The surface that this nanobody covers on its target, a SiaC family regulatory phosphoprotein domain-containing protein from unclassified Flavobacteriales, is mostly helical, with hydrophobic side chains lying among charged ones and loops completing the site. All structures and binding effects described here are computed predictions, not laboratory measurements.

Target sequence: MMKKFELKGSQKEPKLVLDLRNGSIKILGRSTMVNPHDFYSSVLKLVDDYCKQPLKKSFLMIDLEYYNTLSVKYLLRITELISKINLKEGYEIKINWYFDAEEIGIAEDIKLISEIIQFKINAIEHEYEFA

Starting nanobody: QVQLQESGGGLVQAGGSLRLSCAASGRGQFQHVFGWFRKAPGKEREFVAAIQVLMYKPYYADSVKGRFAFSRDNAKNTVYLQMNSLKPEDTAVYYCVAISSYEESKHKRNDWWYWGQGTQVTVSS

In silico complex, binder last:
């Protein structure tokens, strides 16, 4: 069984990293595709398959520099789907969604999506390094 | 731009029903998620219900499941919230919300969620 799976990113498509060694799923980069359906259908299939036999401790990381409004419904669906891992006794999922401080709209999306799916999403502001 | 107009609020006795409406304008635009939130005096805003339009996937807060129901009229770009078995704790201003923002600059974004002006629902004992 492959222990780590990646979908390469592009300037418009996110990178997906699924690491079965530690139960982590990462969605990284940018999501500005005009037709995001094919990409996100693939992601949803992979997440759904993982959720059938997850590790006891799972982790979803979302770190998108930018995403268009067409992407929002898929991000809502992905977070809802994976949050159901927490309904299994003895299982947990943490969802961490990173954003830059100037992207106030992303912070608002995180808050509203978390309320809609009724699951805590940790909104994590990127920190600057000191010289 | 999307403009949202709520209607259907009012005063009702406990156990009664109301139907809220939210009409969106902005022809040629397609809202991906519609929702309802409510705010009572002295409380934080609370999620009530939402729907993903293309997937027809409704979401309900636990406090309203089985009592409230979502529907939509695509021809009029309008969503409805049927509220049955109303309780005094449902008293609030109800706000319609929709996702329909587009940011022209990746570093400066307007709010992605358009909000209506709210409609008062009052449930008396």
């Amino acid at each position: 069984m492959m222990k780590k799976f990646e979908l390469k990113g592009s300037q418009k498509e996110p990178k997906l990293v699924l690491d079965l060694r530690n139960g982590s799923i990462k969605i990284l980069g940018r999501s500005t595709m005009v037709n995001p359906h094919d990409f996100y259908s693939s992601v949803l299939k992979l997440v759904d398959d993982y959720c059938k036999q997850p590790l006891k401790k799972s982790f979803l990381m979302i770190d998108l520099e930018y995403y268009n409004t067409l992407s929002v419904k898929y991000l809502l669906r992905i977070t809802e789907l994976i949050s159901k891992i927490n309904l299994k006794e003895g299982y947990e999922i943490k969802i961490n969604w990173y954003f830059d401080a100037e992207e106030i709209g992303i912070a608002e999306d995180i808050k509203l999506i978390s309320e809609i799916i009724q699951f805590k999403i940790n909104a994590i502001e990127h920190e600057y390094e000191f010289a | 731009q999307v403009q949202l107009q709520e209607s259907g609020g009012g005063l009702v006795q406990a156990g009664g029903s109301l139907r809220l409406s939210c009409a969106a304008s902005g022809r040629g635009q397609f809202q991906h998620v519609f929702g309802w939130f409510r705010k009572a005096p002295g409380k934080e805003r609370e999620f009530v219900a939402a729907i993903q339009v293309l997937m027809y996937k409704p979401y309900y807060a636990d406090s309203v499941k089985g009592r409230f129901a979502f529907s939509r009229d695509n021809a009029k770009n309008t969503v409805y919230l049927q509220m049955n078995s109303l309780k005094p704790e449902d008293t609030a201003v109800y706000y319609c919300v929709a996702i329909s923002s587009y940011e022209e600059s990746k570093h400066k974004r307007n709010d992605w969620w358009y909000w209506g002006q709210g409609t008062q629902v009052t449930v008396s004992s």

Numbering runs sequentially along each chain, without an antibody scheme. Mutations are always in the binder, and each candidate is compared with its parent, the best design so far.

Can W112F with W113V, both in CDR3, be regarded as beneficial for engaging the target?

Result: No, the pair is predicted to be highly detrimental. In the parent, Trp112 rests against target Tyr67, Val72 and Asp109, while Trp113 hydrogen-bonds to target Asp109 and covers Leu112 and Ile116. Valine lacks that donor and broad ring, a plausible cost, though the candidate cannot be placed reliably.

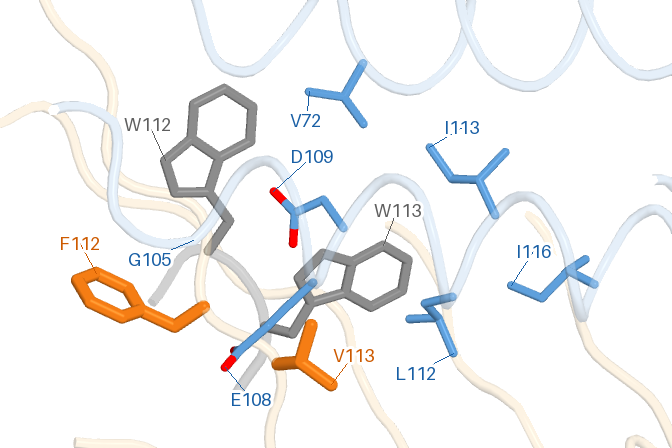
W112F and W113V near target Val72, Asp109 and Leu112, with old side chains gray, new ones orange and target residues blue. Dashes in these pictures mark polar contacts in a single prediction; the discussion ignores those that don't recur across predictions.

How would A50F with L54S, in CDR2, change the interaction?

Result: They are expected to weaken it. Binder Ala50 sits against target Ile116, and Leu54 grazes target Lys73. Phenylalanine may crowd a space suited to alanine, but no dependable structure confirms this.

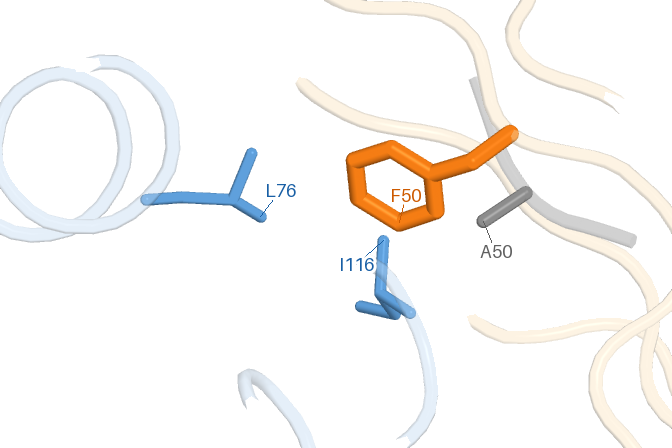
A50F beside target Leu76 and Ile116.

After K106V and W113V, in CDR3, does the binder attach better?

Result: No, it is predicted to attach far less well. Its placement is uncertain, but since binder Lys106 has no lasting target contact, losing Trp113 is the likelier cause.

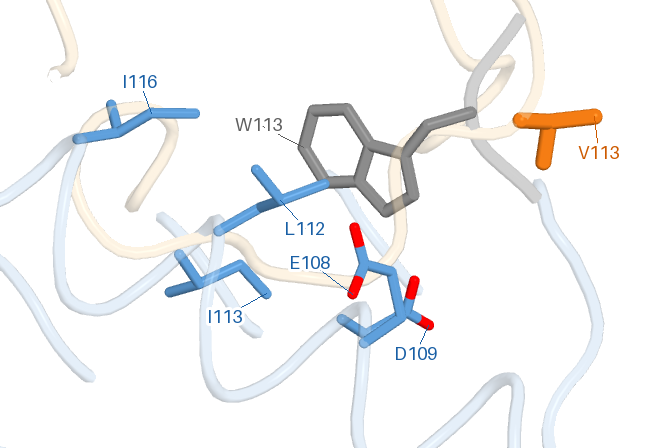
W113V overlaid on the parent's pose, near target Asp109, Leu112 and Ile116.

Can W112E with W113N be considered beneficial?

Result: No, the predicted effect on binding is detrimental. Two large rings give way to polar groups, and no clear binding mode emerges. Hydrophobic contact is probably lost, and glutamate could repel target Asp109.

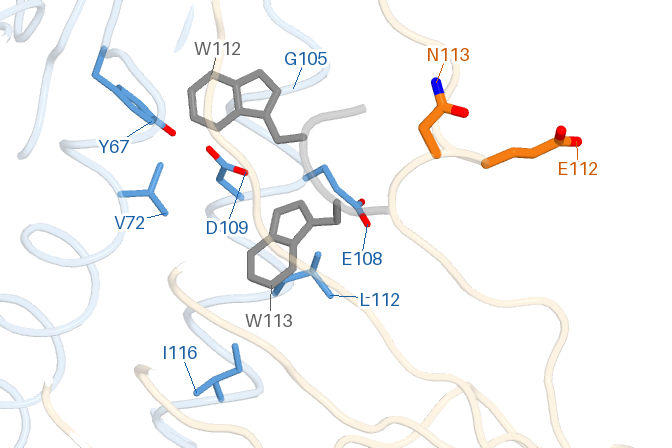
W112E and W113N overlaid on the parent's pose, near target Tyr67, Asp109 and Leu112.

How would K106M with W112Y affect the interaction?

Result: They would weaken it, according to the prediction. Tyrosine stays aromatic but may fit target Tyr67 and Val72 less well than tryptophan. Without a trustworthy complex, a role for the methionine cannot be excluded.

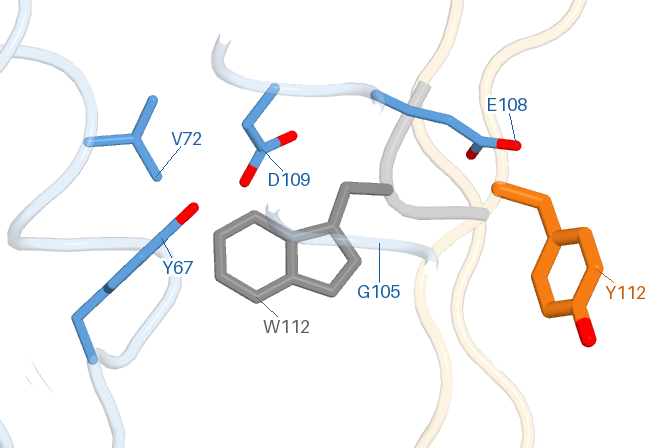
W112Y near target Tyr67, Val72 and Asp109.

Does the binder attach better after M55G and W112F?

Result: No, modelled binding is about as before, and the parent stays. In CDR2, Met55 leans on target Tyr74 and Arg77, contacts that glycine gives up. Binder Phe112 meets target Thr69 in place of tryptophan's partners. Both changes may be tolerated, or they may offset each other.

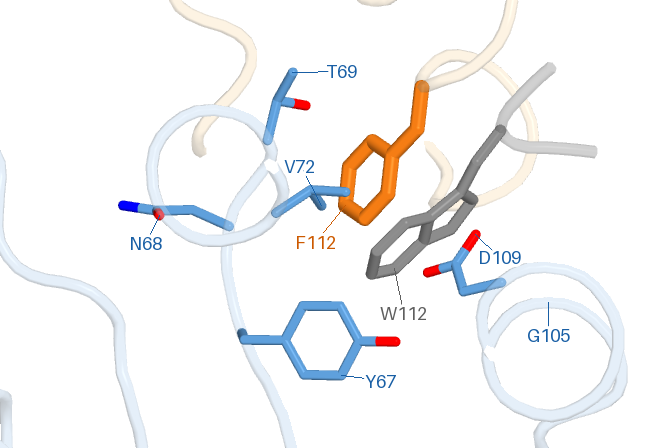
W112F near target Tyr67, Thr69 and Val72.

Can R109V with W112V, in CDR3, be counted as a benefit?

Result: No, they are computed to be detrimental to binding. Binder Arg109 lies against target Tyr66, next to the Tyr67 that Trp112 touches. Short valines may not reach these rings, although their placement is unresolved.

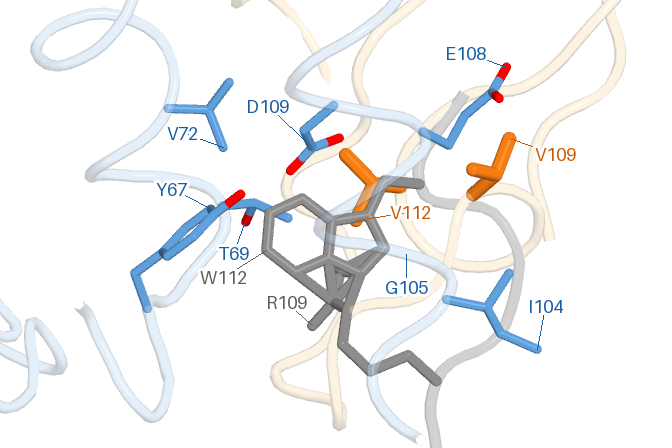
R109V and W112V overlaid on the parent's pose, near target Tyr67, Val72 and Ile104.

What would A50K with S101K do to the interaction?

Result: They are predicted to weaken it greatly. Lysine at binder position 50 would bring bulk and charge against target Ile116, while Ser101 in CDR3 has no stable partner to lose. No reliable geometry emerges, but crowding would fit both substitutions of Ala50.

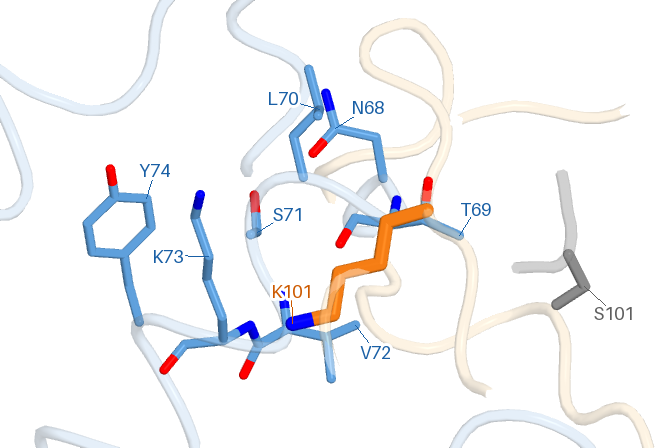
S101K overlaid on the parent's pose, near target Thr69, Leu70 and Lys73.

With Y59F and W113N, does the binder hold the target better?

Result: No, it is expected to hold far less well. Tyr59 in CDR2 contacts target Leu76, Glu80 and Ile116. Phenylalanine removes only its hydroxyl, whereas asparagine removes the whole Trp113 ring system. Either could matter, and the complex is too uncertain to separate them.

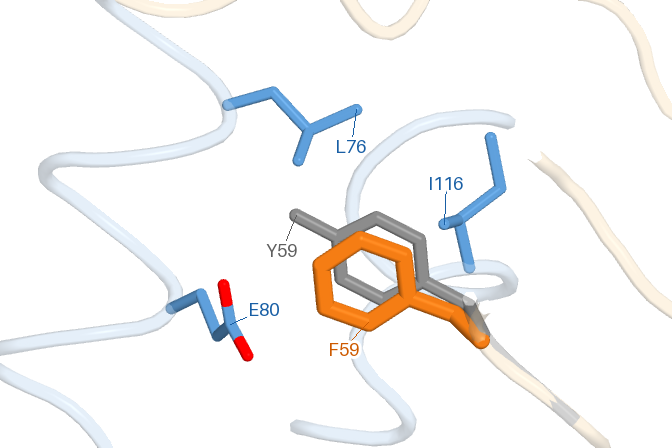
Y59F overlaid on the parent's pose, near target Leu76, Glu80 and Ile116.

Can L54Y with Y59V be regarded as helpful?

Result: No, the pair is detrimental to predicted binding. Valine probably cannot span target Leu76, Glu80 and Ile116 as Tyr59 does, and the new tyrosine adds bulk near target Lys73. No settled pose tests either idea.

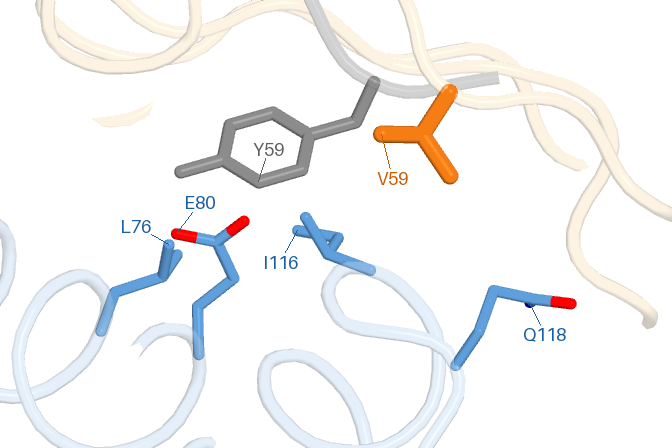
Y59V near target Leu76, Glu80 and Ile116.

How would H32L in CDR1 with Q52D in CDR2 change the interaction?

Result: They are predicted to strengthen it, and this candidate becomes the parent. Binder Gln52 hydrogen-bonds to the backbone of target Lys73 and touches Leu76, whereas Asp52 forms a salt bridge with that lysine. Binder His32 also lies against Lys73, while Leu32 finds target Leu70. Charge pairing and hydrophobic matching could both contribute.

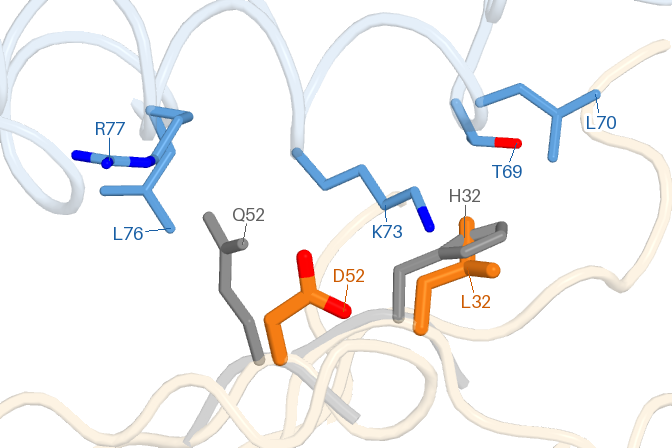
H32L and Q52D near target Leu70, Lys73 and Leu76.

After S105R and H107S, in CDR3, does the binder attach better?

Result: Yes, it is predicted to attach better, and both mutations carry forward. Neither original residue keeps a target contact, nor does Ser107, and Arg105 only brushes target Tyr66. These contacts do not explain the gain.

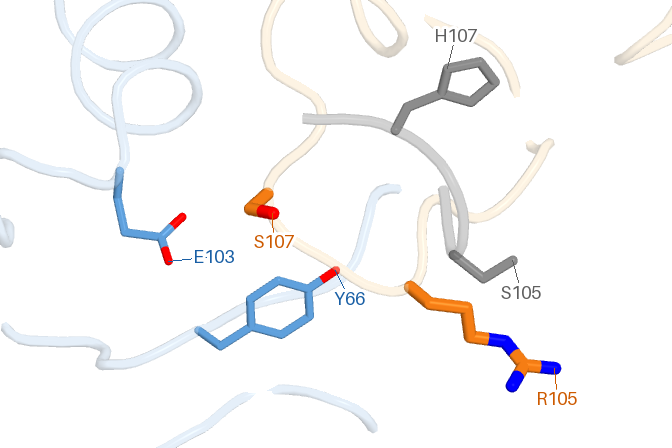
S105R and H107S with target Tyr66 and Glu103.

Can K57I with W113V be seen as beneficial?

Result: No, the computed effect on binding is highly detrimental. Lys57 in CDR2 forms a salt bridge with target Glu80, though it also lies near the positive Lys84. Isoleucine cannot keep that bridge, and valine cannot supply the Trp113 hydrogen bond. Both losses may count in a candidate whose position is unclear.

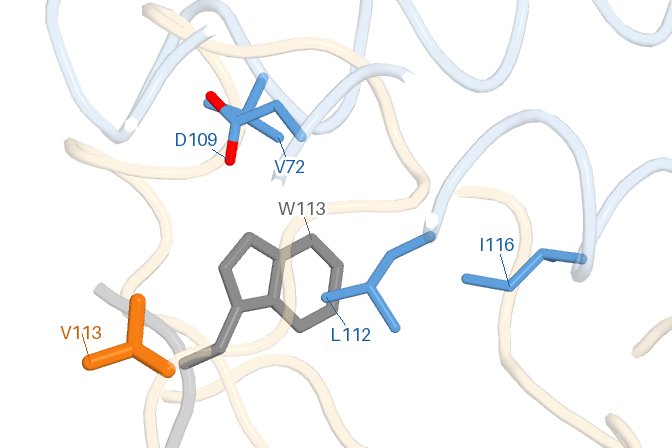
W113V overlaid on the parent's pose, near target Asp109, Leu112 and Ile116.

How would E103L with W113I, in CDR3, alter the interaction?

Result: They are expected to weaken it sharply. Binder Glu103 touches target Asn68 in the parent, and the new contacts cannot be read reliably. Alongside the valine candidates, this suggests that hydrophobicity alone does not replace Trp113.

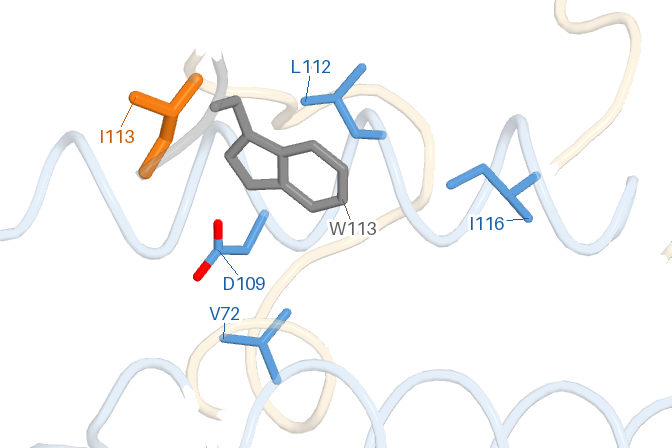
W113I overlaid on the parent's pose, near target Asp109, Leu112 and Ile116.

Does attachment improve after D52A in CDR2 and S100N in CDR3?

Result: No, predicted attachment is far poorer. Ala52 loses the salt bridge to target Lys73, while Asn100 skims target Thr69 much as serine does. Binder Leu32 and Ile99 gain contact with Thr69, apparently without compensating. The missing bridge is the likeliest explanation.

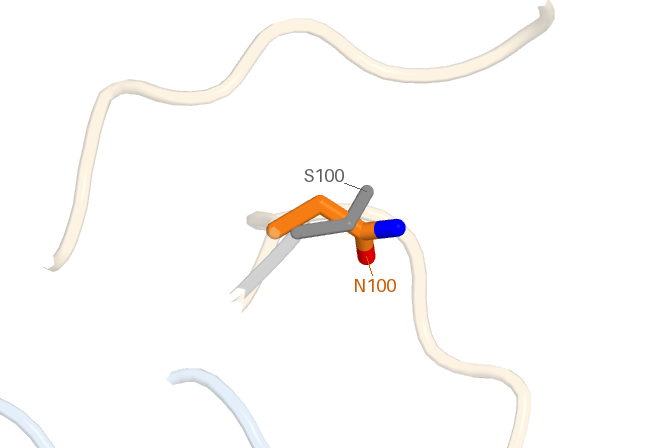
S100N, with no target residue near enough to be drawn.

Can S100R with S107Y, in CDR3, be regarded as beneficial?

Result: No, they are predicted to be very detrimental to binding. Binder Ser100 lightly touches target Thr69, and Ser107 has no persistent partner. Larger side chains might crowd the interface or reshape the loop, but no credible pose shows how.

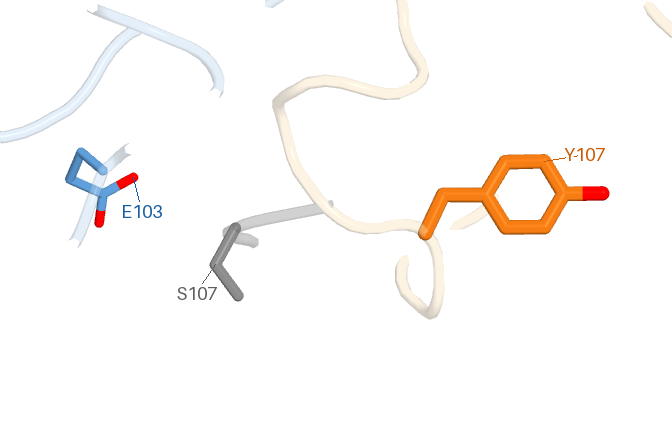
S107Y overlaid on the parent's pose, with target Glu103.

How would R109K with W112F change the interaction?

Result: They are predicted to strengthen it, and both pass into the new parent. Arg109 only skims target Ile104 and Gly105, whereas Lys109 settles against Ile104. Phe112 keeps tryptophan's contacts with target Tyr67, Thr69 and Val72, trading Asp109 for Asn68. Binder Leu32 also gains contact with Thr69, and binder Glu103 gains backbone hydrogen bonds to it. CDR3 may be seating better, though W112F brings no gain in its earlier pairings and cannot take sole credit.

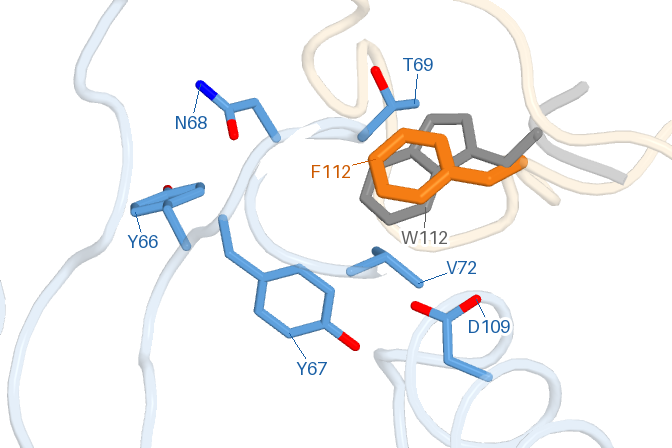
W112F near target Tyr67, Asn68, Thr69 and Val72.

After P58T in CDR2 and E103P in CDR3, does the binder attach better?

Result: No, it is modelled to attach far less well. Binder position 58 has no regular target contact either way. Pro103 loses the backbone hydrogen bonds to target Thr69, binder Ser100 loses its own, and Arg105 lets go of target Gly105. Proline has no amide hydrogen and restricts the backbone, so it plausibly disrupts this whole stretch.

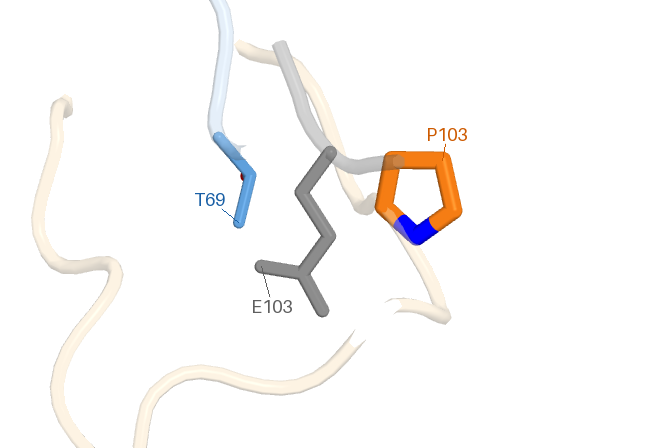
E103P beside target Thr69.

The best design overall carries H32L, Q52D, S105R, H107S, R109K and W112F. It is predicted to bind far better than the starting nanobody, with a confidently modelled interface.

Final sequence: QVQLQESGGGLVQAGGSLRLSCAASGRGQFQLVFGWFRKAPGKEREFVAAIDVLMYKPYYADSVKGRFAFSRDNAKNTVYLQMNSLKPEDTAVYYCVAISSYEERKSKKNDFWYWGQGTQVTVSS

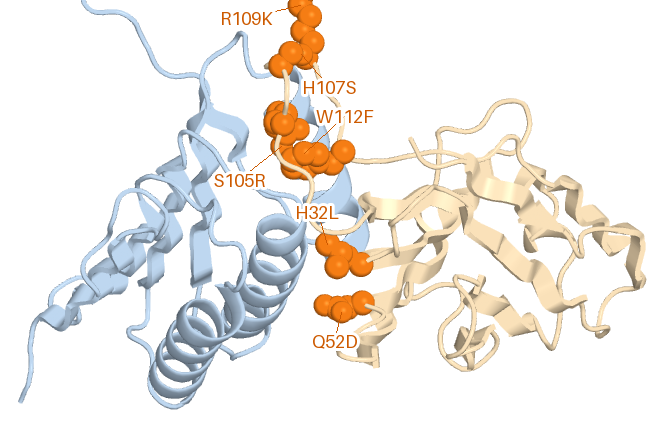
The final complex, with the target pale blue, the binder pale orange and side chains that differ from the start as orange spheres.

The predictions favor a binder that covers target Leu112 and Ile116 with aromatic side chains: framework Phe37, Phe47 and Trp115, together with Tyr59 and Trp113, and a small Ala50 alongside. Trp113 also hydrogen-bonds to target Asp109, and every candidate replacing it fares worse, although each carries a second mutation.

Around that patch, they favor complementary charges. In the final model, binder Asp52 pairs with target Lys73, Lys57 with target Glu80, Arg45 with target Glu115, Arg105 with target Asp109 and Lys108 with target Glu102. Near target Thr69, Leu70 and Val72, they favor a hydrophobic Leu32, an aromatic Phe112 in combination with Lys109, and a CDR3 backbone free to hydrogen-bond at positions 100, 102 and 103.

As far as paired mutations can tell, the predictions argue against bulk at binder positions 50 and 100, a small side chain at 59, nonaromatic residues at 112, proline at 103, and giving up either the Asp52 charge or the Trp113 ring.